# Antibody substitutions against a predicted kinase from Micromonospora

Target: MPWASASPETGPHSSPNALLSTRIPAPAGPITVTGVTRLIATRGLPASGKTTFARTLQPSVVRVNRDDLRRMLHGARLFTQWAESQVNTAQRAQVEALLRARVDVCVDDTNLPARTLREWARLAAQHGATFEVHDFTDVPLEECLRRDAARPAEDRVGEEPIRRLHERFLANRPLPLPVPEVTPGRPAAVHPPTGSSGSSTTA

Starting antibody Fv, numbered sequentially along its heavy (H:) and light (L:) chains, with target residues left unprefixed: VH: QVKLVQSGAEVKKPGASVKVSCKASGYTDTNVYIAWVRQAPGQGLEWIGEITLRSGSTNYAQKFQGRATMTADTSTSTVYMELSSLRSEDTAVYYCARGNIDDPDGAVWGQGTTVTVSS VL: DIQMTQSPSSLSASVGDRVTITCQASQDVDADLNWYQQKPGKAPKLLIYYGDILNSGVPSRFSGSGSGTDYTFTISSLQPEDIATYYCQQEWNEPLTFGGGTKVEIK

Modelled complex:
């Protein structure tokens, strides 16, 4: 499963989050920061530091990760076509619902293909959110391999899948990878497919 | 094993609309897009736009913005492309193509639908 | 829009010959480039994606190379069944755009 989300697995992670601390906020109850909701995508090979970064943003930026969904939904990372279809459905539902609720979200996955990033950017625009990429593609391959090998066995991706991702997306390219330009989409995705056309949208 | 079957040929007058269907047979996967590409007689290939089945998100080349509309009916595994305000230069074979968003391997194409626009 | 300039527009070669087709993008497409084969009256068929990755089931005589703006498609030993028109396509930025095609014929 060459680019099926091979996001690094992490053990228990407790990090201080300087952006939002539940110990310090003065007001009781939820505080809505007046501003635009953010969709953040991490981008890079397994074990490149994506999940470490994503966890520094929790709890205020909610982390959505495909490997965790695989384990939660199916009890294991099955990688069958039917299982991956269910993971795709659950991932979209989580991200969309959180953005609709004006919650900042980090999609913590490899996110290497240009089409993957264009789809996230369009989803963010549909819900009035900004889209930003935190890129780890300039972390050297050998470092990613070393870090992965040092993981507990149940969290390892493995050398061969990581090398395949590198060959497909990173080898012989200027790094960090450029982010493709996104043509603003139509808001048809906010409703079930209907055939409405010509509607003006703001992104 | 996925096969795309498109609707039959259409003959239209200028100013009319046409709606072409593209039905997937076999299994369905929600992590796919359906692209529409046309080919005028003796000409090359031209991308019209695409729809992502998971989200229903659509995107169109600027040339077709406002004239092309893509929709999906997931209950029948069918995608539609409607092109309005037809002109003679819209005469072409219209193809649908299906790919996986995260893996381009194994992309498949429909057989094509001939649309003829003549006065 | 990214323009794709494909050369030559047509060529004739003998069975067994090496055939080379080039494709130049108007801007860097970061190897996000496909090659298609289209036989008369048929839909296009994907041969190569990401500049040099062979699609499953495609014979190894087909290959791609290149980076940045300049890409090359090669048939190492032309076979009779390879008579077709070949198209490059960039998938880096929307709208996705195709080269003008190269018609390959047998002498």
């Amino acid at each position: 499963m060459p680019w099926a989300s091979a996001s690094p697995e992490t053990g228990p992670h407790s990090s201080p989050n300087a952006l939002l601390s539940t110990r310090i906020p003065a007001p009781a109850g939820p505080i809505t920061v007046t501003g635009v909701t953010r969709l953040i995508a991490t981008r890079g090979l397994p074990a490149s530091g994506k999940t470490t970064f994503a966890r520094t943003l929790q709890p205020s930026v909610v982390r959505v990760n495909r490997d965790d969904l695989r384990r939660m939904l199916h009890g294991a990372r099955l990688f069958t076509q039917w299982a991956e279809s269910q993971v795709n459905t659950a991932q979209r539902a989580q991200v969309e619902a959180l953005l609709r609720a004006r919650v900042d979200v980090c999609v913590d996955d490899t996110n290497l293909p240009a089409r993957t990033l264009r789809e996230w950017a369009r989803l963010a625009a549909q819900h009035g959110a900004t889209f930003e990429v935190h890129d780890f593609t300039d972390v050297p391959l050998e470092e990613c391999l070393r870090r992965d090998a040092a993981r507990p066995a149940e969290d390892r991706v493995g050398e061969e899948p990581i090398r395949r991702l590198h060959e497909r997306f990173l080898a012989n390219r200027p790094l960090p990878l450029p982010v493709p330009e996104v043509t603003p989409g139509r808001p048809a995705a906010v409703h079930p497919p209907t055939g409405s056309s010509g509607s003006s949208t703001t992104a | 094993q996925v096969k795309l079957v498109q609707s039959g040929a259409e003959v239209k007058k200028p100013g009319a609309s046409v709606k072409v269907s593209c039905k997937a047979s076999g299994y369905t996967d929600t992590n796919v897009y359906i692209a529409w590409v046309r080919q005028a007689p003796g000409q090359g290939l031209e991308w019209i736009g695409e729809i992502t089945l998971r989200s229903g998100s659509t995107n169109y080349a600027q040339k077709f913005q406002g004239r092309a509309t893509m929709t999906a009916d997931t209950s029948t595994s069918t995608v539609y492309m409607e092109l309005s305000s037809l002109r003679s230069e819209d005469t072409a074979v219209y193809y649908c193509a299906r790919g996986n968003i995260d893996d381009p391997d194994g992309a498949v194409w429909g057989q094509g639908t001939t649309v003829t626009v003549s006065s | 829009d990214i323009q794709m300039t494909q050369s030559p527009s047509s060529l004739s070669a003998s069975v067994g010959d090496r055939v080379t087709i080039t494709c130049q993008a108007s801007q860097d497409v970061d190897a996000d480039l496909n090659w298609y084969q289209q036989k008369p009256g048929k839909a296009p068929k994907l041969l190569i994606y990401y500049g040099d990755i062979l699609n499953s089931g495609v014979p190894s005589r087909f290959s791609g190379s290149g980076s940045g703006t300049d890409y090359t498609f090669t048939i190492s030993s032309l076979q009779p069944e390879d008579i077709a028109t070949y198209y490059c396509q960039q998938e880096w930025n929307e709208p996705l755009t195709f080269g003008g095609g190269t018609k390959v014929e047998i002498k």

All structures and binding changes here are computational predictions, unconfirmed by measurement.

## Around the target's Arg115–Arg122 helix

What's the verdict on H:Y33M + H:D102N? Unfavourable, with much weaker predicted binding than the starting design. H:Tyr33 in CDR-H1 packed against Arg115, and H:Asp102 in CDR-H3 hydrogen-bonded to Thr116. The variant has no reliable pose, and either substitution could be responsible.

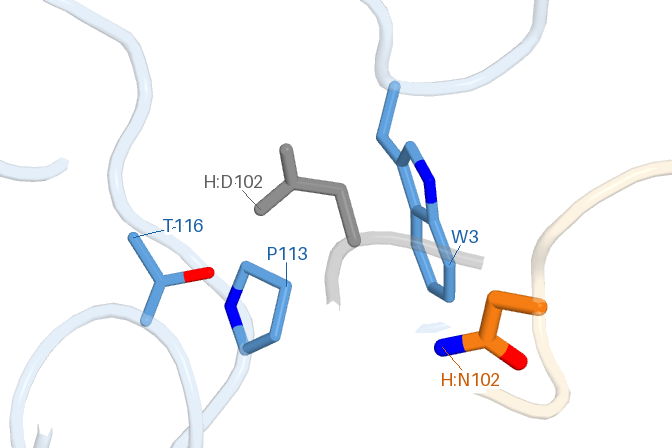
H:D102N overlaid on the earlier pose near Pro113 and Thr116, with the old side chain gray, the new orange and target residues blue. Dashes in these pictures mark polar contacts in a single prediction; the text goes by what most predictions agree on, which may be fewer bonds.

How does H:S57D change binding? It boosts predicted binding and becomes the running best. H:Ser57 in CDR-H2 only grazed Arg122 and Gln126, whereas aspartate forms a salt bridge with Arg122. The pose shifts, and H:Arg54 leaves Arg92 to engage Thr116 and Glu119. These charge pairings probably outweigh the aspartate's closeness to acidic Glu119.

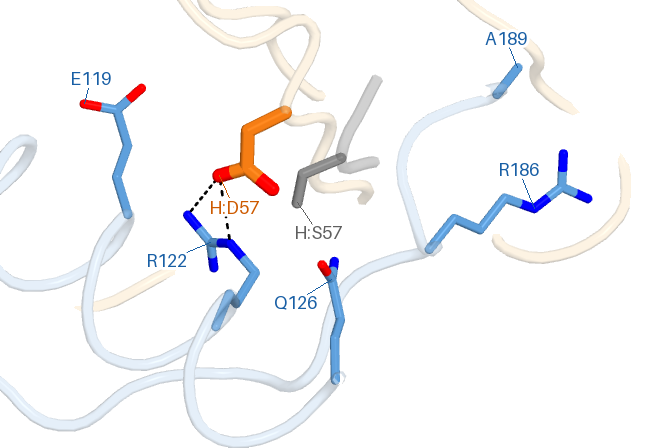
H:S57D with Glu119, Arg122 and Gln126.

Which binds more strongly, H:D57T + L:E94L or the running best? The running best, by a wide predicted margin. Threonine trades the Arg122 salt bridge for a hydrogen bond to Gln126. In CDR-L3, leucine cannot replace L:Glu94's bridges to Arg118 and Arg122. Removing both acids from this basic patch is the likely cost.

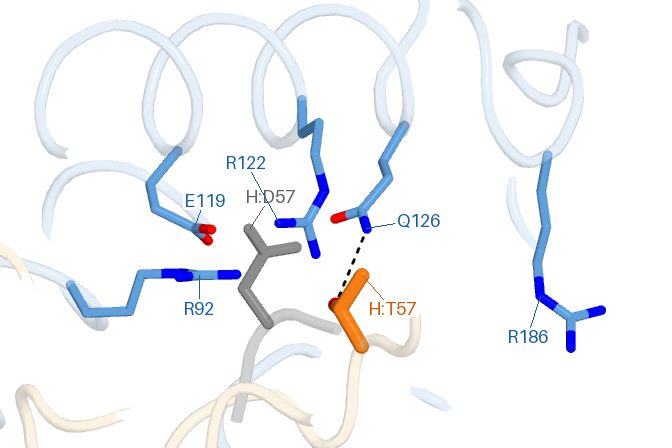
H:D57T with Arg92, Arg122 and Gln126.

Does H:I101V + L:D52K reduce affinity? No, predicted affinity holds steady, so the running best stays. The smaller valine packs on Arg115 instead of Pro113, and position L:52 remains peripheral despite its reversed charge. H:Asp57 switches from Arg122 to Arg92, suggesting that either arginine can partner it.

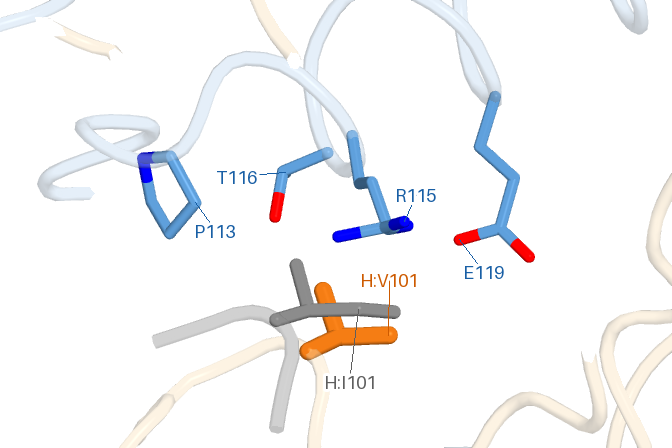
H:I101V with Pro113 and Arg115.

What's the verdict on H:N59D? Unfavourable: modelled binding weakens. H:Asn59 packed against Arg122, and aspartate makes this a salt bridge, but the pose shifts and H:Asp103 loses its packing on Arg168. With H:Asp57 and L:Glu94 already at Arg122, another acid may crowd like charges together.

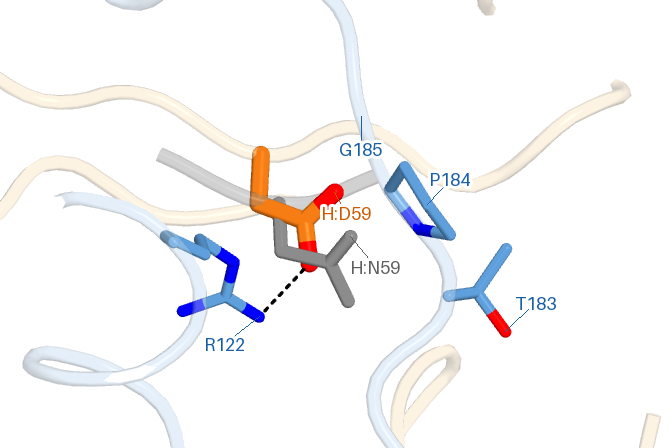
H:N59D with Arg122 and Thr183.

What does H:Y33L + L:L96Y do to binding? It severely erodes predicted binding, leaving no dependable pose. Leucine removes the ring that lay against Arg115, while tyrosine adds bulk where L:Leu96 just brushed Arg115 and Arg118. Aromatic faces suit arginine's flat guanidinium group, so the lost ring is one plausible cause.

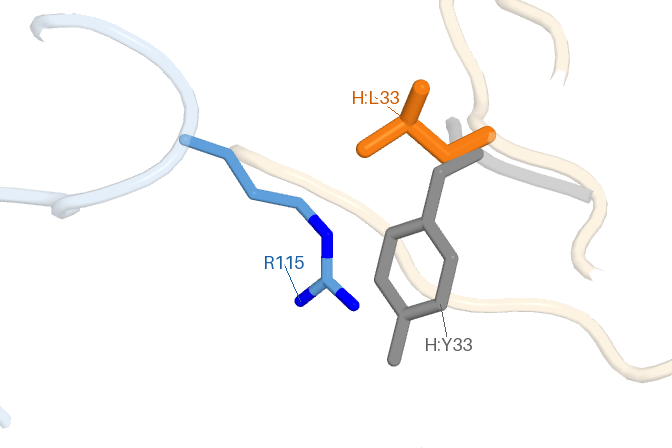
H:Y33L overlaid on the earlier pose beside Arg115.

How does H:T52E + H:R54Q rank against the running best? The running best is predicted to bind more strongly. H:Thr52 packed on Glu119, while H:Arg54 salt-bridged it and hydrogen-bonded to Thr116. In a different pose, glutamate bonds to Asn88 and glutamine to Glu84. Adding an acid and removing a base probably makes this loop a poor match for Glu119.

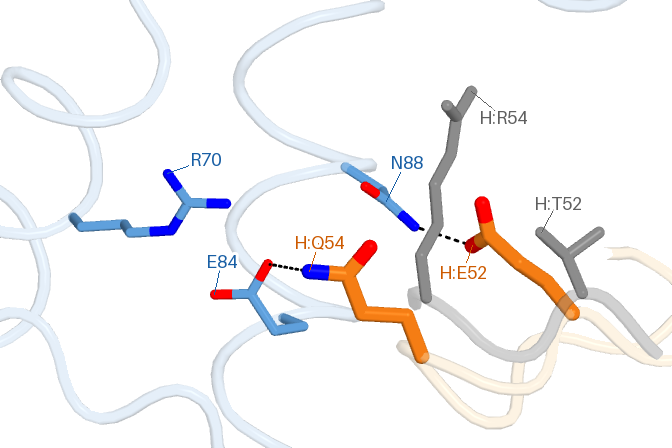
H:T52E + H:R54Q with Glu84 and Asn88, the old binder overlaid on the new pose.

## CDR-H1 and the surrounding loops

Does H:T30N + L:D52N lower affinity? No, computed affinity rises, and both substitutions join the running best. H:Thr30 hydrogen-bonded to Ser85; asparagine's amide can both donate and accept bonds, and the new residue engages Ser85 and Asn88. Position L:52 still only skims Asn172. The contacts point toward H:Asn30, but the trial does not isolate it.

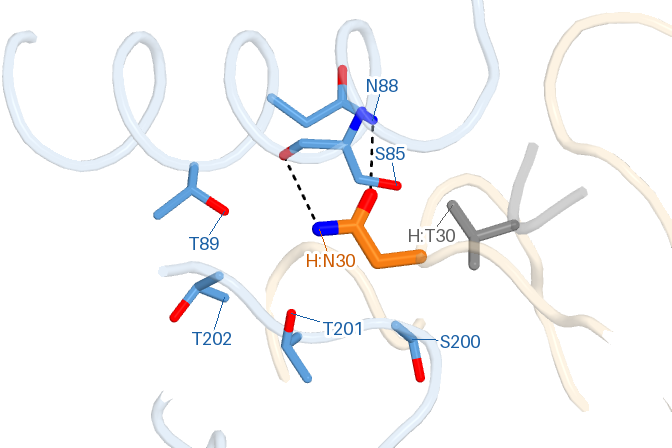
H:T30N with Ser85, Asn88 and Thr89.

What's the verdict on H:D103Q + L:E94D? Unfavourable, with weaker binding expected. Neutral glutamine gives up CDR-H3's salt bridge to Arg168. At L:94, aspartate keeps Arg122 but loses Arg118, probably because it is shorter than glutamate. H:Asp57 also loses its bridge to Arg122.

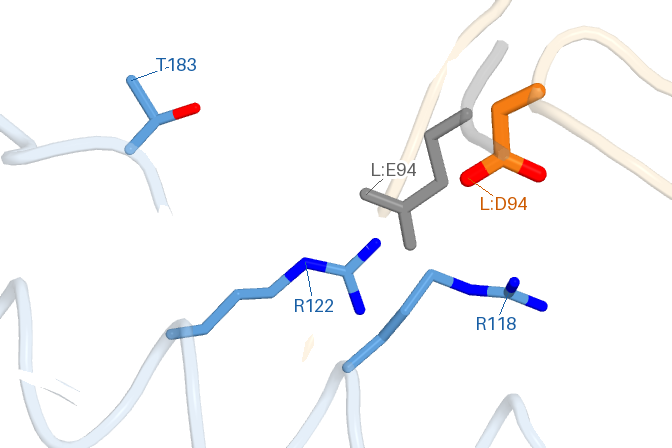
L:E94D with Arg118 and Arg122.

How does H:Y27W + H:N31D affect binding? It sharply erodes modelled binding. Tryptophan makes little contact with Gln81, where tyrosine packed, and position H:31 stays marginal to Asn88. The pose shifts and H:Asn30 loses its Ser85 contacts. The added bulk or charge may unsettle CDR-H1, though the contacts hardly explain so large a drop.

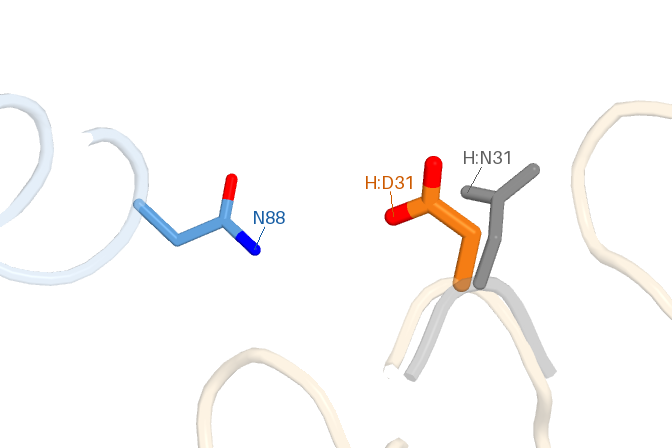
H:N31D with Asn88, the old binder overlaid on the new pose.

Which binds more strongly, H:Y27A + H:N30H or the running best? Neither; they look equivalent in the prediction, and the running best stays. Alanine leaves Gln81, and histidine packs there instead, giving up the bonds to Ser85 and Asn88. L:Glu94 gains a hydrogen bond to Thr183. Both H:Tyr27 and H:Asn30 therefore seem replaceable.

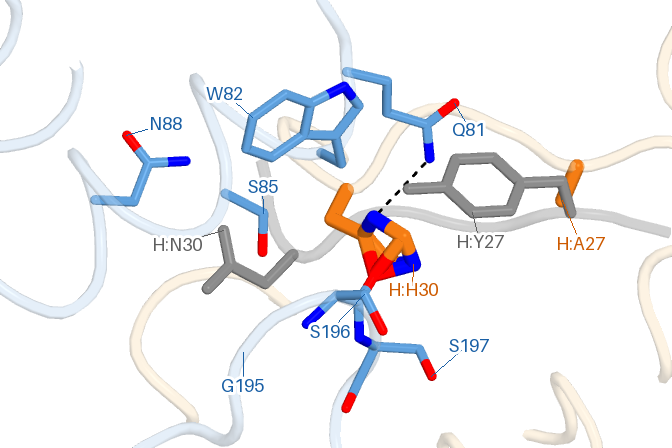
H:Y27A + H:N30H with Gln81, Ser85 and Asn88.

Does H:Y27R + H:G56L reduce affinity? No, predicted affinity is about level, and neither substitution is kept. Arginine retains only slight contact with Gln81. Leucine grazes Thr194 much as glycine grazed Ala188, so its extra bulk apparently finds little to pack against.

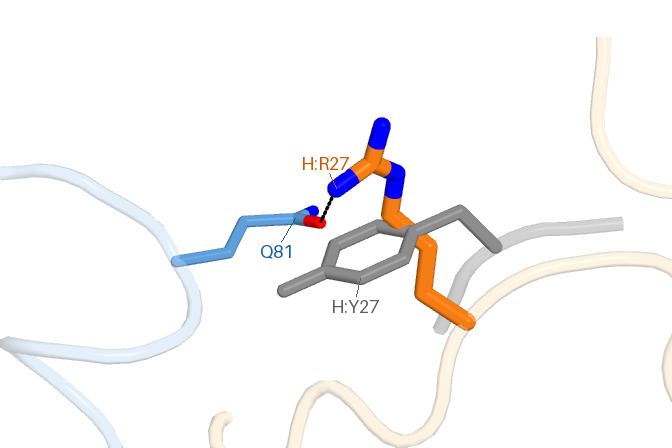
H:Y27R with Gln81, the old binder overlaid on the new pose.

What's the verdict on H:T28R + H:D103N? Neutral: computed binding is essentially unchanged, as is the running best. Arginine brushes Gln81 and Ser85, where threonine had no stable contact. Asparagine still packs on Arg168 without the salt bridge. That bridge may be dispensable, hinting that L:E94D mattered more in its earlier pairing with H:D103Q.

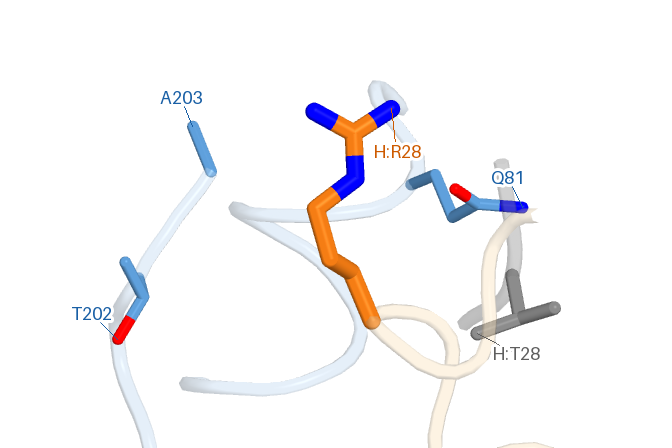
H:T28R with Gln81, the old binder overlaid on the new pose.

## Across the heavy-chain loops

What does H:Y33Q + H:S55I do to binding? It greatly erodes predicted binding, and no convincing pose emerges. Glutamine removes the ring at Arg115. H:Ser55 packed on Arg92 and hydrogen-bonded to Glu119, a bond that isoleucine's side chain cannot make. Either loss could matter.

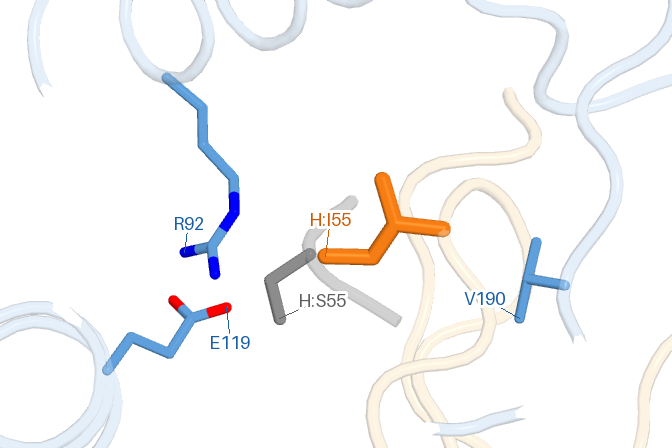
H:S55I overlaid on the earlier pose near Arg92 and Glu119.

How does H:S55R + L:E94P rank against the running best? The running best is far stronger in the model. Arginine turns serine's hydrogen bond to Glu119 into a salt bridge and adds packing on Trp120. Proline still touches Arg118 but loses the bridges to Arg118 and Arg122. That loss probably dominates, although the arginine may have costs of its own.

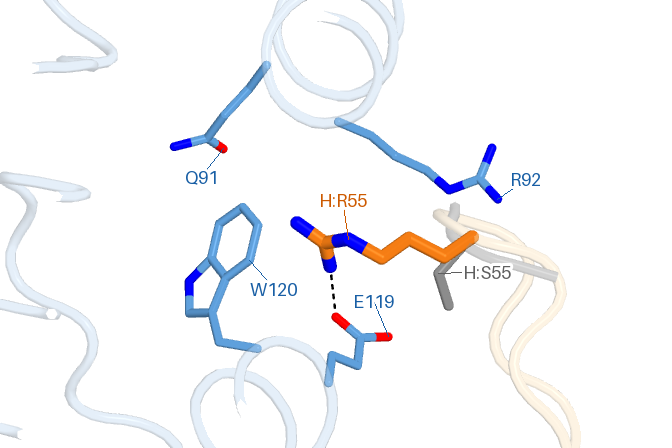
H:S55R with Arg92, Glu119 and Trp120.

Does H:Y27T + H:G99T reduce affinity? No, predicted affinity increases, and both substitutions are carried forward. H:Thr27 hydrogen-bonds to polar Gln81, where tyrosine only packed. H:Thr99, like the glycine before it, makes no lasting target contact but might stiffen CDR-H3. Elsewhere, L:Tyr50 gains a backbone hydrogen bond with Asn172 while some polar contacts lapse, so the source of the gain is uncertain.

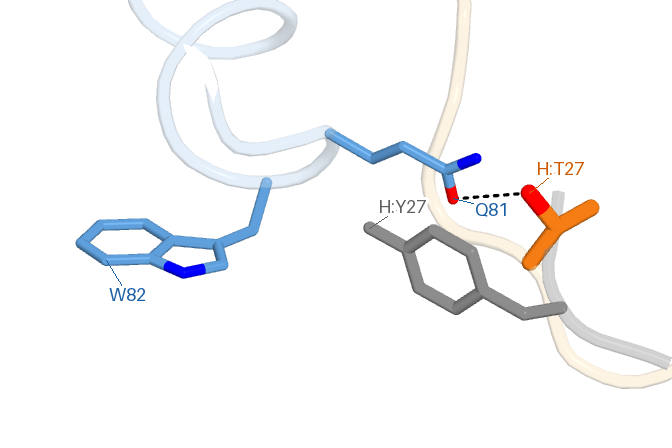
H:Y27T with Gln81 and Trp82.

## The whole interface

The best design carries H:Y27T + H:T30N + H:S57D + H:G99T + L:D52N. It has a confidently modelled interface and is predicted to bind far better than the start.

Its sequence: VH: QVKLVQSGAEVKKPGASVKVSCKASGTTDNNVYIAWVRQAPGQGLEWIGEITLRSGDTNYAQKFQGRATMTADTSTSTVYMELSSLRSEDTAVYYCARTNIDDPDGAVWGQGTTVTVSS VL: DIQMTQSPSSLSASVGDRVTITCQASQDVDADLNWYQQKPGKAPKLLIYYGNILNSGVPSRFSGSGSGTDYTFTISSLQPEDIATYYCQQEWNEPLTFGGGTKVEIK

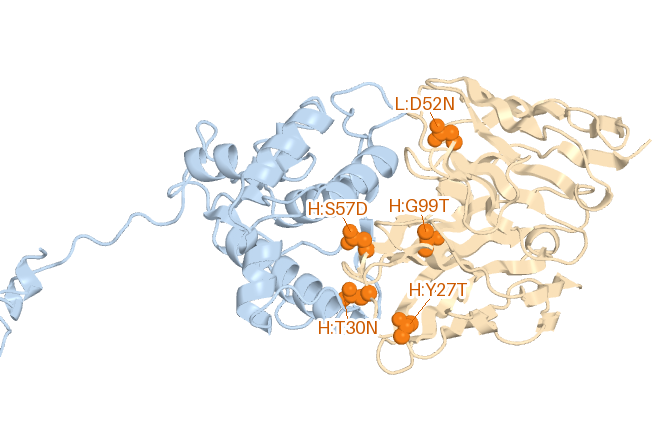
The final complex, with the target pale blue, the binder pale orange and side chains that differ from the start as orange spheres.

The predictions favor well-placed acids against this arginine-rich surface: a glutamate at L:94 long enough to span Arg118 and Arg122, and an aspartate at H:57 for Arg122 or, as in the final design, Arg92. They also favor tyrosine at H:33 against Arg115. Every variant replacing H:Tyr33 or L:Glu94 fared worse, although each carried another substitution.

Near Glu119, the favored arrangement is basic H:Arg54 with small, polar H:Thr52 and H:Ser55. Compact hydrogen-bonding residues at H:27 and H:30 suit Gln81, Ser85 and Asn88, though this edge tolerates alternatives. H:Glu50 and L:Glu91 at Arg115, L:Asp30 at Arg173 and L:Trp92 on Pro178 and Pro180 also carry the modelled interface, but were never varied.

The predictions disfavor an extra acid at H:59, an acidic swap across H:52 and H:54, and tryptophan at H:27 combined with aspartate at H:31. A new salt bridge does not by itself ensure better predicted binding.